Side-chain edits in an antibody Fv designed against the molybdopterin synthase sulfur carrier subunit

The target was the molybdopterin synthase sulfur carrier subunit from Oceanospirillaceae.

Target sequence: MIRVYFFAKIKEQLSLDFFDLDIKTPCTVFDIRKSLISEFNTYEKLFSIDYAICAVNQELSDEKKCVESNDEVAFFPPVTGG

Starting Fv, numbered sequentially along each chain: VH: QVQLQESGPGLVKPSETLSLTCTVSGFSISYYHWHWVRQAPGKGLEWLGVINLDGDTYYNTPFTSRLTISVDTSKNQFSLKLSSVTAADTAVYYCAREGGGALEHWGQGTLVTVSS VL: EIVLTQSPDFQSVTPKEKVTITCRASQSVGYQLHWYQQKPDQSPKLLIKIISTLESGIPSRFSGSGSGTDFTLTINSLEAEDAATYYCQQGYGTPFTFGQGTKLEIK

The predicted pose of the binder on its target:
């Protein structure tokens, strides 16, 4: 299980601070993103790689980043201020 | 805080079109999914449909030929039109805002009676 | 269409007792199972989202549990104001669906 935190517009639109994802670890950021899209399928654009930035243990991370059960995972939008 | 208010005629004749508007205050309508739900007197909740933030609509199967949900961003409103109504369409109609799959904010509901 | 079947349809309960309402889905709904309370002549009120997360202002005597197809709403020590009809709802797929409702009355 991995607790995934949401910030800014992602948190607002889902109305969730976090979501406890039941996923086999170790996994990748890609696997986590895919699972979130599956669970929140009408919010796919909110989690798209073109919009949602992922950080693992407070470091910006690409899709191949390995994630383990004790890691802190966060998704947030770009800070450009749309 | 988000507030939703349904409005429209409380009485509609059979075979005519039921038309309701939900006025949203406290937040922009463009960033959420918006639902219509109804409840016939003494019965349970029945989901009618949704308009997503990208404008896509999805309707419950029995209503696909009769139901239209639309949004007017300039008025911060979304609407329901249900054509060819019968007495079976008599119900309290609710509008609601979705958050992550749950319906978090509901209007107070408006009773629509279908009667000649 | 995902069918949600609640049990029981009706329950008369003594105050301070534990109440359990079940919701069974015809197929897996993942985490997308939510609970509502509706009092007479009122709009439904969201109690619990995502199986077990209490909405702000909801008393801690309410809890939710379950996974996949089998879910439970629990009221740990029933109070008089809890007399209402309770609905489960799935948000996994369209059409969204509700259970048929469970009416609780106080003895």
């Amino acid at each position: 299980m991995i607790r995934v935190y949401f910030f800014a517009k992602i948190k607002e639109q889902l109305s969730l601070d976090f979501f406890d994802l039941d996923i086999k670890t170790p996994c990748t950021v890609f696997d986590i993103r895919k699972s979130l899209i599956s669970e929140f399928n009408t919010y796919e654009k909110l989690f798209s790689i073109d919009y949602a930035i992922c950080a693992v243990n407070q470091e910006l991370s690409d899709e191949k980043k390995c994630v383990e059960s004790n890691d802190e995972v966060a998704f947030f939008p770009p800070v450009t201020g749309g | 805080q988000v507030q939703l208010q349904e409005s429209g005629p409380g009485l509609v004749k059979p075979s005519e079109t039921l038309s309701l508007t939900c006025t949203v205050s406290g937040f922009s309508i463009s960033y959420y999914h918006w639902h219509w739900v109804r409840q016939a007197p003494g019965k349970g909740l029945e989901w009618l449909g949704v308009i997503n933030l990208d404008g896509d609509t999805y309707y419950n199967t029995p209503f696909t030929s009769r139901l239209t949900i639309s949004v007017d961003t300039s008025k911060n409103q979304f609407s329901l039109k249900l054509s060819s109504v019968t007495a079976a369409d008599t119900a309290v109609y609710y509008c609601a805002r979705e958050g992550g799959g749950a319906l978090e904010h509901w209007g107070q509901g408006t009773l629509v009676t279908v009667s000649s | 269409e995902i069918v949600l079947t609640q049990s029981p349809d009706f329950q008369s309960v003594t105050p301070k007792e534990k109440v359990t309402i079940t919701c069974r889905a015809s197929q897996s709904v993942g985490y997308q199972l939510h609970w509502y309370q509706q009092k007479p002549d009122q709009s439904p009120k969201l109690l619990i989202k995502i199986i077990s997360t209490l909405e702000s202002g909801i008393p801690s005597r309410f809890s939710g549990s379950g996974s996949g197809t089998d879910f439970t709403l629990t009221i740990n020590s029933l109070e008089a104001e809890d007399a209402a009809t309770y609905y489960c709802q799935q948000g996994y797929g369209t059409p969204f669906t509700f259970g048929q409702g469970t009416k609780l009355e106080i003895k």

All structures and outcomes described here were predicted by a structural model, and none was verified by experiment.

Trial 1. Heavy F27H, in CDR-H1, probably left the Fv binding the target about as tightly as before. The phenylalanine only grazed target E12, and the histidine made no stable contact with the target. A position this peripheral apparently had little to gain from a more polar ring. The starting design remained the current lead.

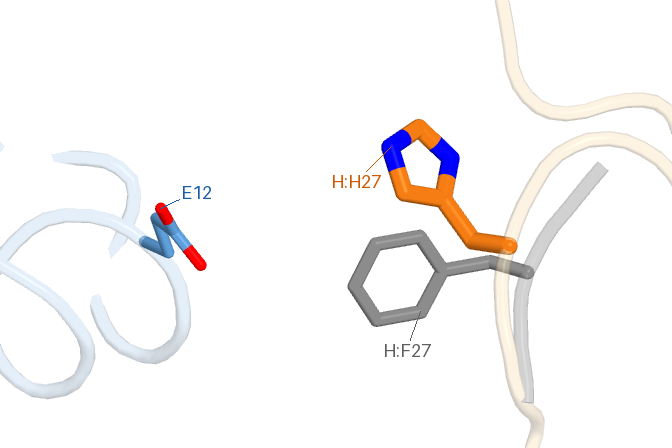
Heavy F27H near target E12, with the old side chain in gray, the new one in orange and the target in blue. Each close-up shows one of several predicted models, with close polar atoms joined by dashes; the description keeps to bonds found in a majority of the models.

Trial 2. Judged against the current lead, heavy R97Q, at the base of CDR-H3, conferred improved predicted binding. The arginine had brushed target S15, whereas the glutamine had no lasting target contact. The gains appeared elsewhere: heavy Y31 now packed against target K9 and Q13 and hydrogen-bonded to target E12, although heavy E104 lost its hydrogen bond to target S15. The benefit therefore seemed indirect, perhaps because removing a long, charged side chain let the neighboring loops settle differently. The edit was carried forward.

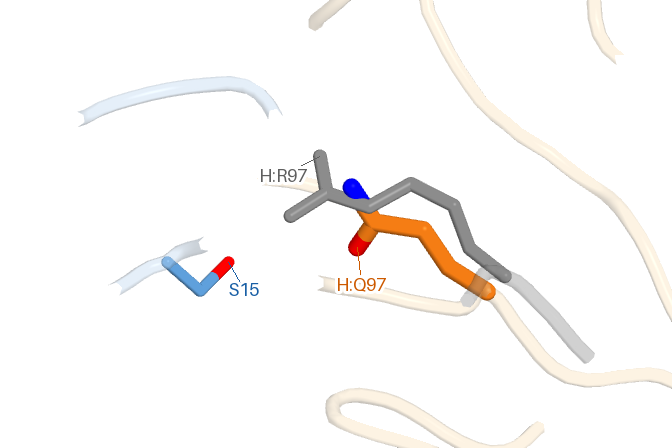
Heavy R97Q, shown with target S15.

Trial 3. According to the structural model, heavy G101L, in CDR-H3, decreased binding. The glycine had lain just within reach of target Y43, and the leucine packed against both F40 and Y43 of the target. However, the backbone of the adjacent heavy G100 lost its hydrogen bond to target Y43, heavy Y31 lost its bond to target E12, and heavy E104 no longer rested on target S15. Leucine generally suits aromatic neighbors, but making room for it may have cost more than the new packing returned. The glycine was retained.

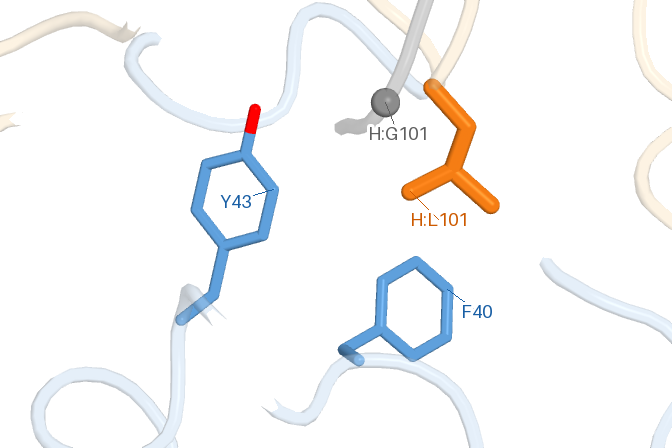
Heavy G101L beside target F40 and Y43.

Trial 4. With light Y31K in place in CDR-L1, the Fv was predicted to bind the target better. The tyrosine had packed against target F19 and E39 and hydrogen-bonded to the backbone of target D22. The lysine kept the F19 packing and the hydrogen bond from its own backbone to E39. In place of the other contacts, it formed a salt bridge with target D22 and a hydrogen bond to the backbone of target D20. Lysine likely suited this patch because its aliphatic stem could lie against the phenylalanine while its positive tip reached the acidic surroundings. This variant became the current lead.

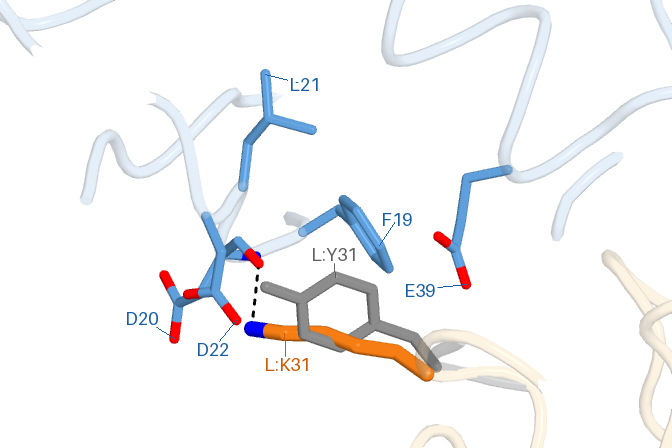
Light Y31K among target F19, D20, L21, D22 and E39.

Trial 5. Swapping in heavy H33P, in CDR-H1, made the Fv a weaker binder in the model. The histidine had hydrogen-bonded to the side chain and backbone of target T42 and leaned on target Y43. Proline packed against both residues but could not supply those bonds. Heavy E98 also switched its hydrogen bond from target Y43 to T42. New packing of heavy N52 on target T42 and heavy D54 on target K45 apparently did not compensate for the disturbed polar network. The edit was dropped.

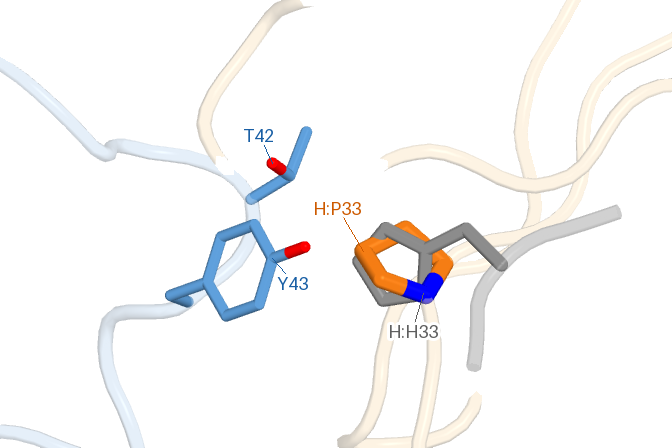
Heavy H33P with target T42 and Y43.

Trial 6. Heavy Y31D, in CDR-H1, left the Fv with about the same expected affinity as the current lead. The tyrosine's packing against target K9 gave way to a salt bridge with that lysine, while the hydrogen bond from the Fv backbone at this position to target Q13 persisted. Heavy H33 also gained packing against target T42. The charge pair seemed to be worth roughly as much as the aromatic contact it replaced, and the edit was not adopted.

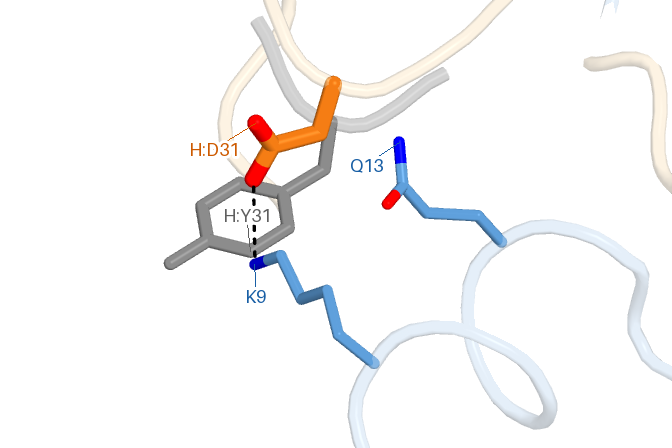
Heavy Y31D beside target K9 and Q13.

Trial 7. Relative to the current lead, heavy D54E, in CDR-H2, conferred no appreciable change in predicted binding. The aspartate, which had formed a salt bridge with target K45 in the starting design, made only marginal contact with it by this stage. The longer glutamate packed against K45 and restored the bridge. Heavy Y31 and H33 also gained packing on target E12 and T42, respectively. These added contacts did not explain the flat result, although a salt bridge between flexible side chains often yields little net energy. The current lead was unchanged.

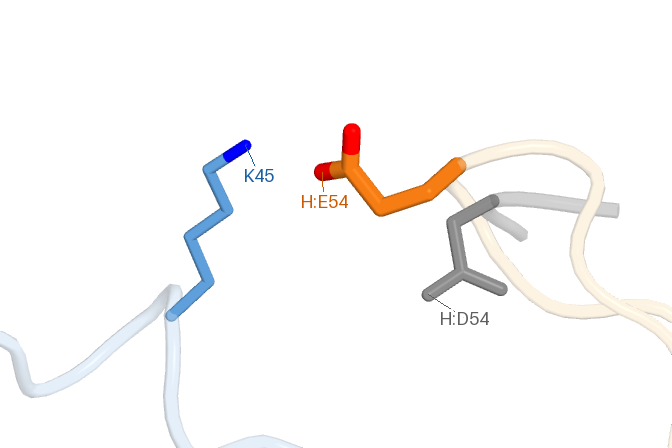
Heavy D54E and target K45.

Trial 8. In the structural model, the framework edit light K49N sharply decreased binding. The lysine had hydrogen-bonded to the backbone of target S15 and packed against target L16. The variant could not be placed reliably on the target, so its contacts were unknown. Asparagine may simply have been too short to reproduce the lysine's interactions. The edit was not carried forward.

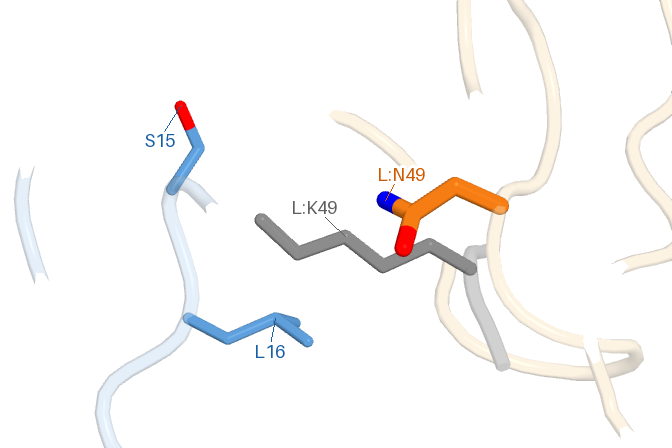
Light K49N, shown with target S15 and L16.

Trial 9. With light Q32Y in CDR-L1, the Fv was predicted to bind far worse. The glutamine had hydrogen-bonded to the backbone of target E39, and no trustworthy bound arrangement emerged for the tyrosine variant. A large, rigid ring might not have fitted so close to the target's main chain, but that explanation could not be checked against new contacts. The glutamine stayed.

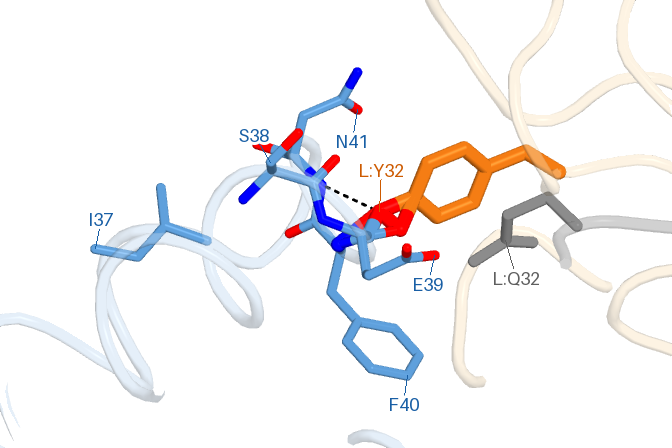
Light Q32Y alongside target I37, S38, E39, F40 and N41.

Trial 10. Introducing heavy E98I into CDR-H3 made the Fv a much weaker predicted binder. The glutamate had both packed against target Y43 and hydrogen-bonded to it. With isoleucine, the position of the Fv on the target became uncertain. A branched, nonpolar side chain cannot bond to a tyrosine hydroxyl, which suggested that this site needed a polar partner as well as a packing surface. The edit was set aside.

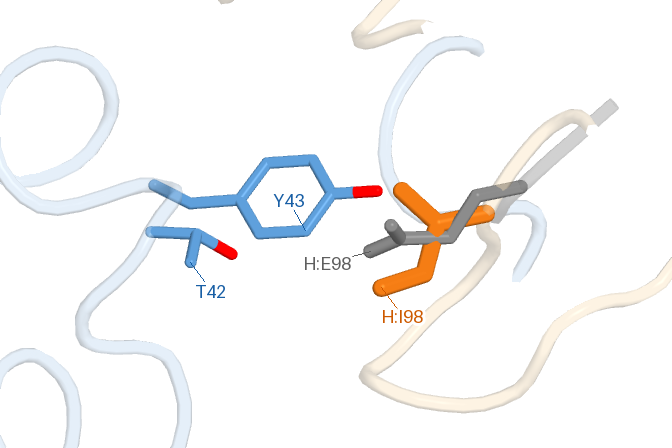
Heavy E98I near target T42 and Y43.

Trial 11. Light G30S, in CDR-L1, probably left the Fv binding more tightly, as modelled. The glycine had scarcely reached target E39, whereas the serine hydrogen-bonded to it. Elsewhere, the main-chain hydrogen bond between heavy G100 and target L14 was lost. A small hydroxyl group is well suited to engaging a nearby glutamate without crowding it, and this gain apparently outweighed the loss. The edit joined heavy R97Q and light Y31K in the current lead.

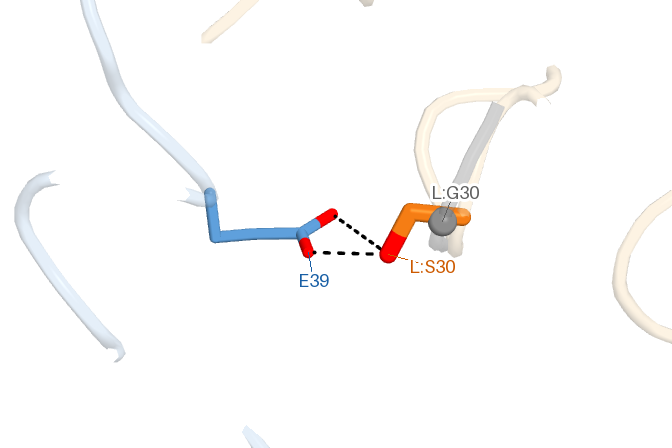
Light G30S beside target E39.

Trial 12. Judged against the updated current lead, a repeat of heavy Y31D conferred essentially no change in computed binding. Here the tyrosine had packed against target K9, E12 and Q13 and hydrogen-bonded to E12. The aspartate kept the K9 packing and the bond from its backbone to Q13, and added a salt bridge with K9. Heavy H33 gained packing on target T42 and heavy G100 regained its bond with target L14, while the backbone of light Y92 lost its bond to target N41. As in trial 6, the exchanges seemed to cancel, and the tyrosine was kept.

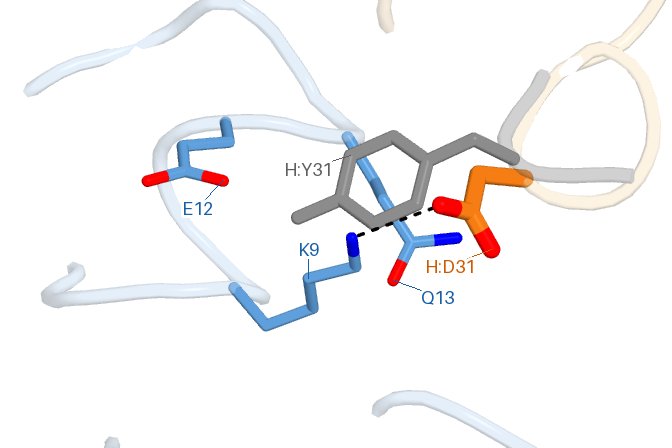
Heavy Y31D with target K9, E12 and Q13.

Trial 13. According to the model, the framework edit light K49L greatly decreased binding. Leucine preserved the packing against target L16 but lost the hydrogen bond to the backbone of target S15. Heavy E104 also stopped packing on target S15, and the backbone of light K31 lost its bond to target E39, although heavy G100 recovered its bond with target L14. Hydrophobic contact alone thus appeared insufficient at this position, pointing to a role for the lysine's amino group. The current lead stood.

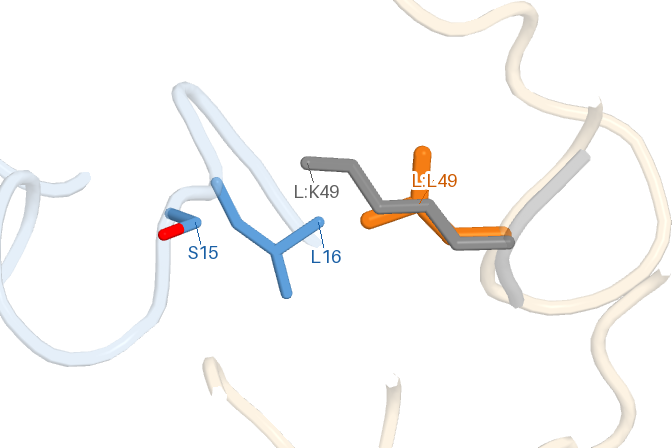
Light K49L next to target S15 and L16.

Trial 14. With heavy G99D in CDR-H3, the Fv was expected to bind much worse. The glycine had lain in light contact with target Q13, L14, S15 and Y43, and the aspartate variant gave no dependable bound structure. The glycine's faint contacts may have reflected a confined space, in which a carboxylate would be both crowded and poorly hydrated. The edit was discarded.

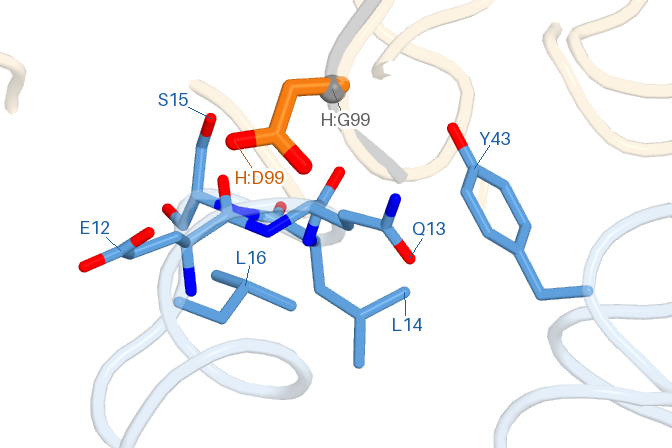
Heavy G99D, laid onto the earlier design's pose, with target E12, Q13, L14, S15, L16 and Y43.

Trial 15. Swapping in light K49T in the framework left the Fv a far weaker binder in the prediction. The threonine lacked the lysine's hydrogen bond to the backbone of target S15 and only skimmed target L16. Together with the asparagine and leucine variants, this suggested that the position needed length and a hydrogen-bonding, perhaps charged, tip in the same side chain. The lysine was retained.

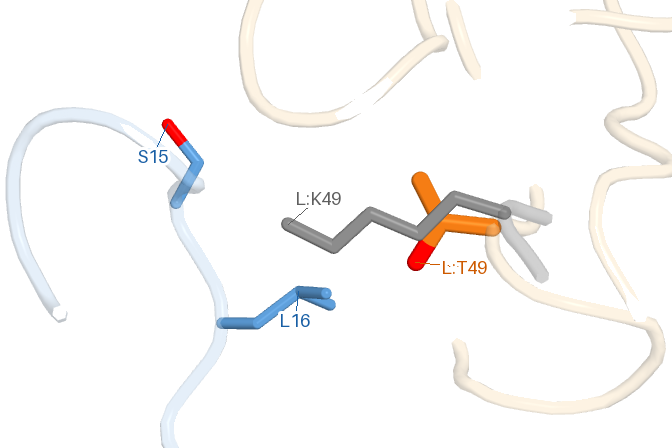
Light K49T near target S15 and L16.

The best design overall carried heavy R97Q, light Y31K and light G30S. It was predicted to bind far better than the starting design, and its interface was modelled with moderate confidence.

Final Fv: VH: QVQLQESGPGLVKPSETLSLTCTVSGFSISYYHWHWVRQAPGKGLEWLGVINLDGDTYYNTPFTSRLTISVDTSKNQFSLKLSSVTAADTAVYYCAQEGGGALEHWGQGTLVTVSS VL: EIVLTQSPDFQSVTPKEKVTITCRASQSVSKQLHWYQQKPDQSPKLLIKIISTLESGIPSRFSGSGSGTDFTLTINSLEAEDAATYYCQQGYGTPFTFGQGTKLEIK

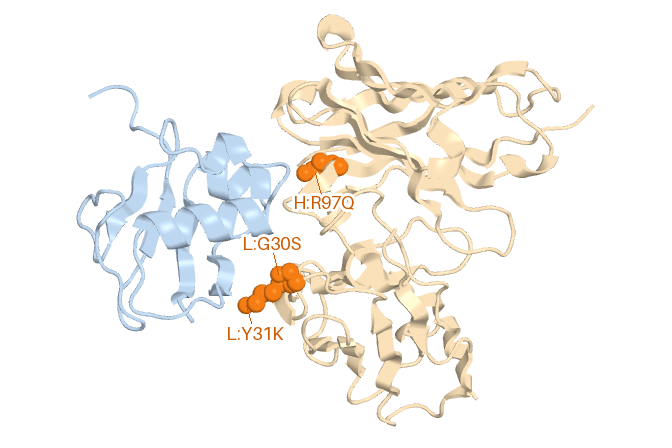
The whole final complex, with the target in pale blue, the Fv in pale orange and the side chains that differ from the start as orange spheres.

Against this target, the predictions favored polar contacts made by side chains of suitable reach. The patch around target F19, D20, D22 and E39 preferred a long, positive residue at light 31 and a small hydrogen-bond donor at light 30, with glutamine rather than a bulky ring at light 32. Target S15 and L16 were best served by lysine at light 49, beside the hydrophobic light I50, which covered target L16 and F19. Target T42 and Y43 called for hydrogen-bonding partners, supplied by heavy H33 and E98, and glutamine was favored over arginine at heavy 97. Heavy 27, 31 and 54 tolerated the alternatives tried, but salt bridges to target K9 or K45 brought no clear predicted gain. The changes to avoid, by these predictions, were shortening light K49, enlarging light Q32, making heavy H33 or E98 nonpolar, and adding charge or bulk at heavy G99 or bulk at heavy G101.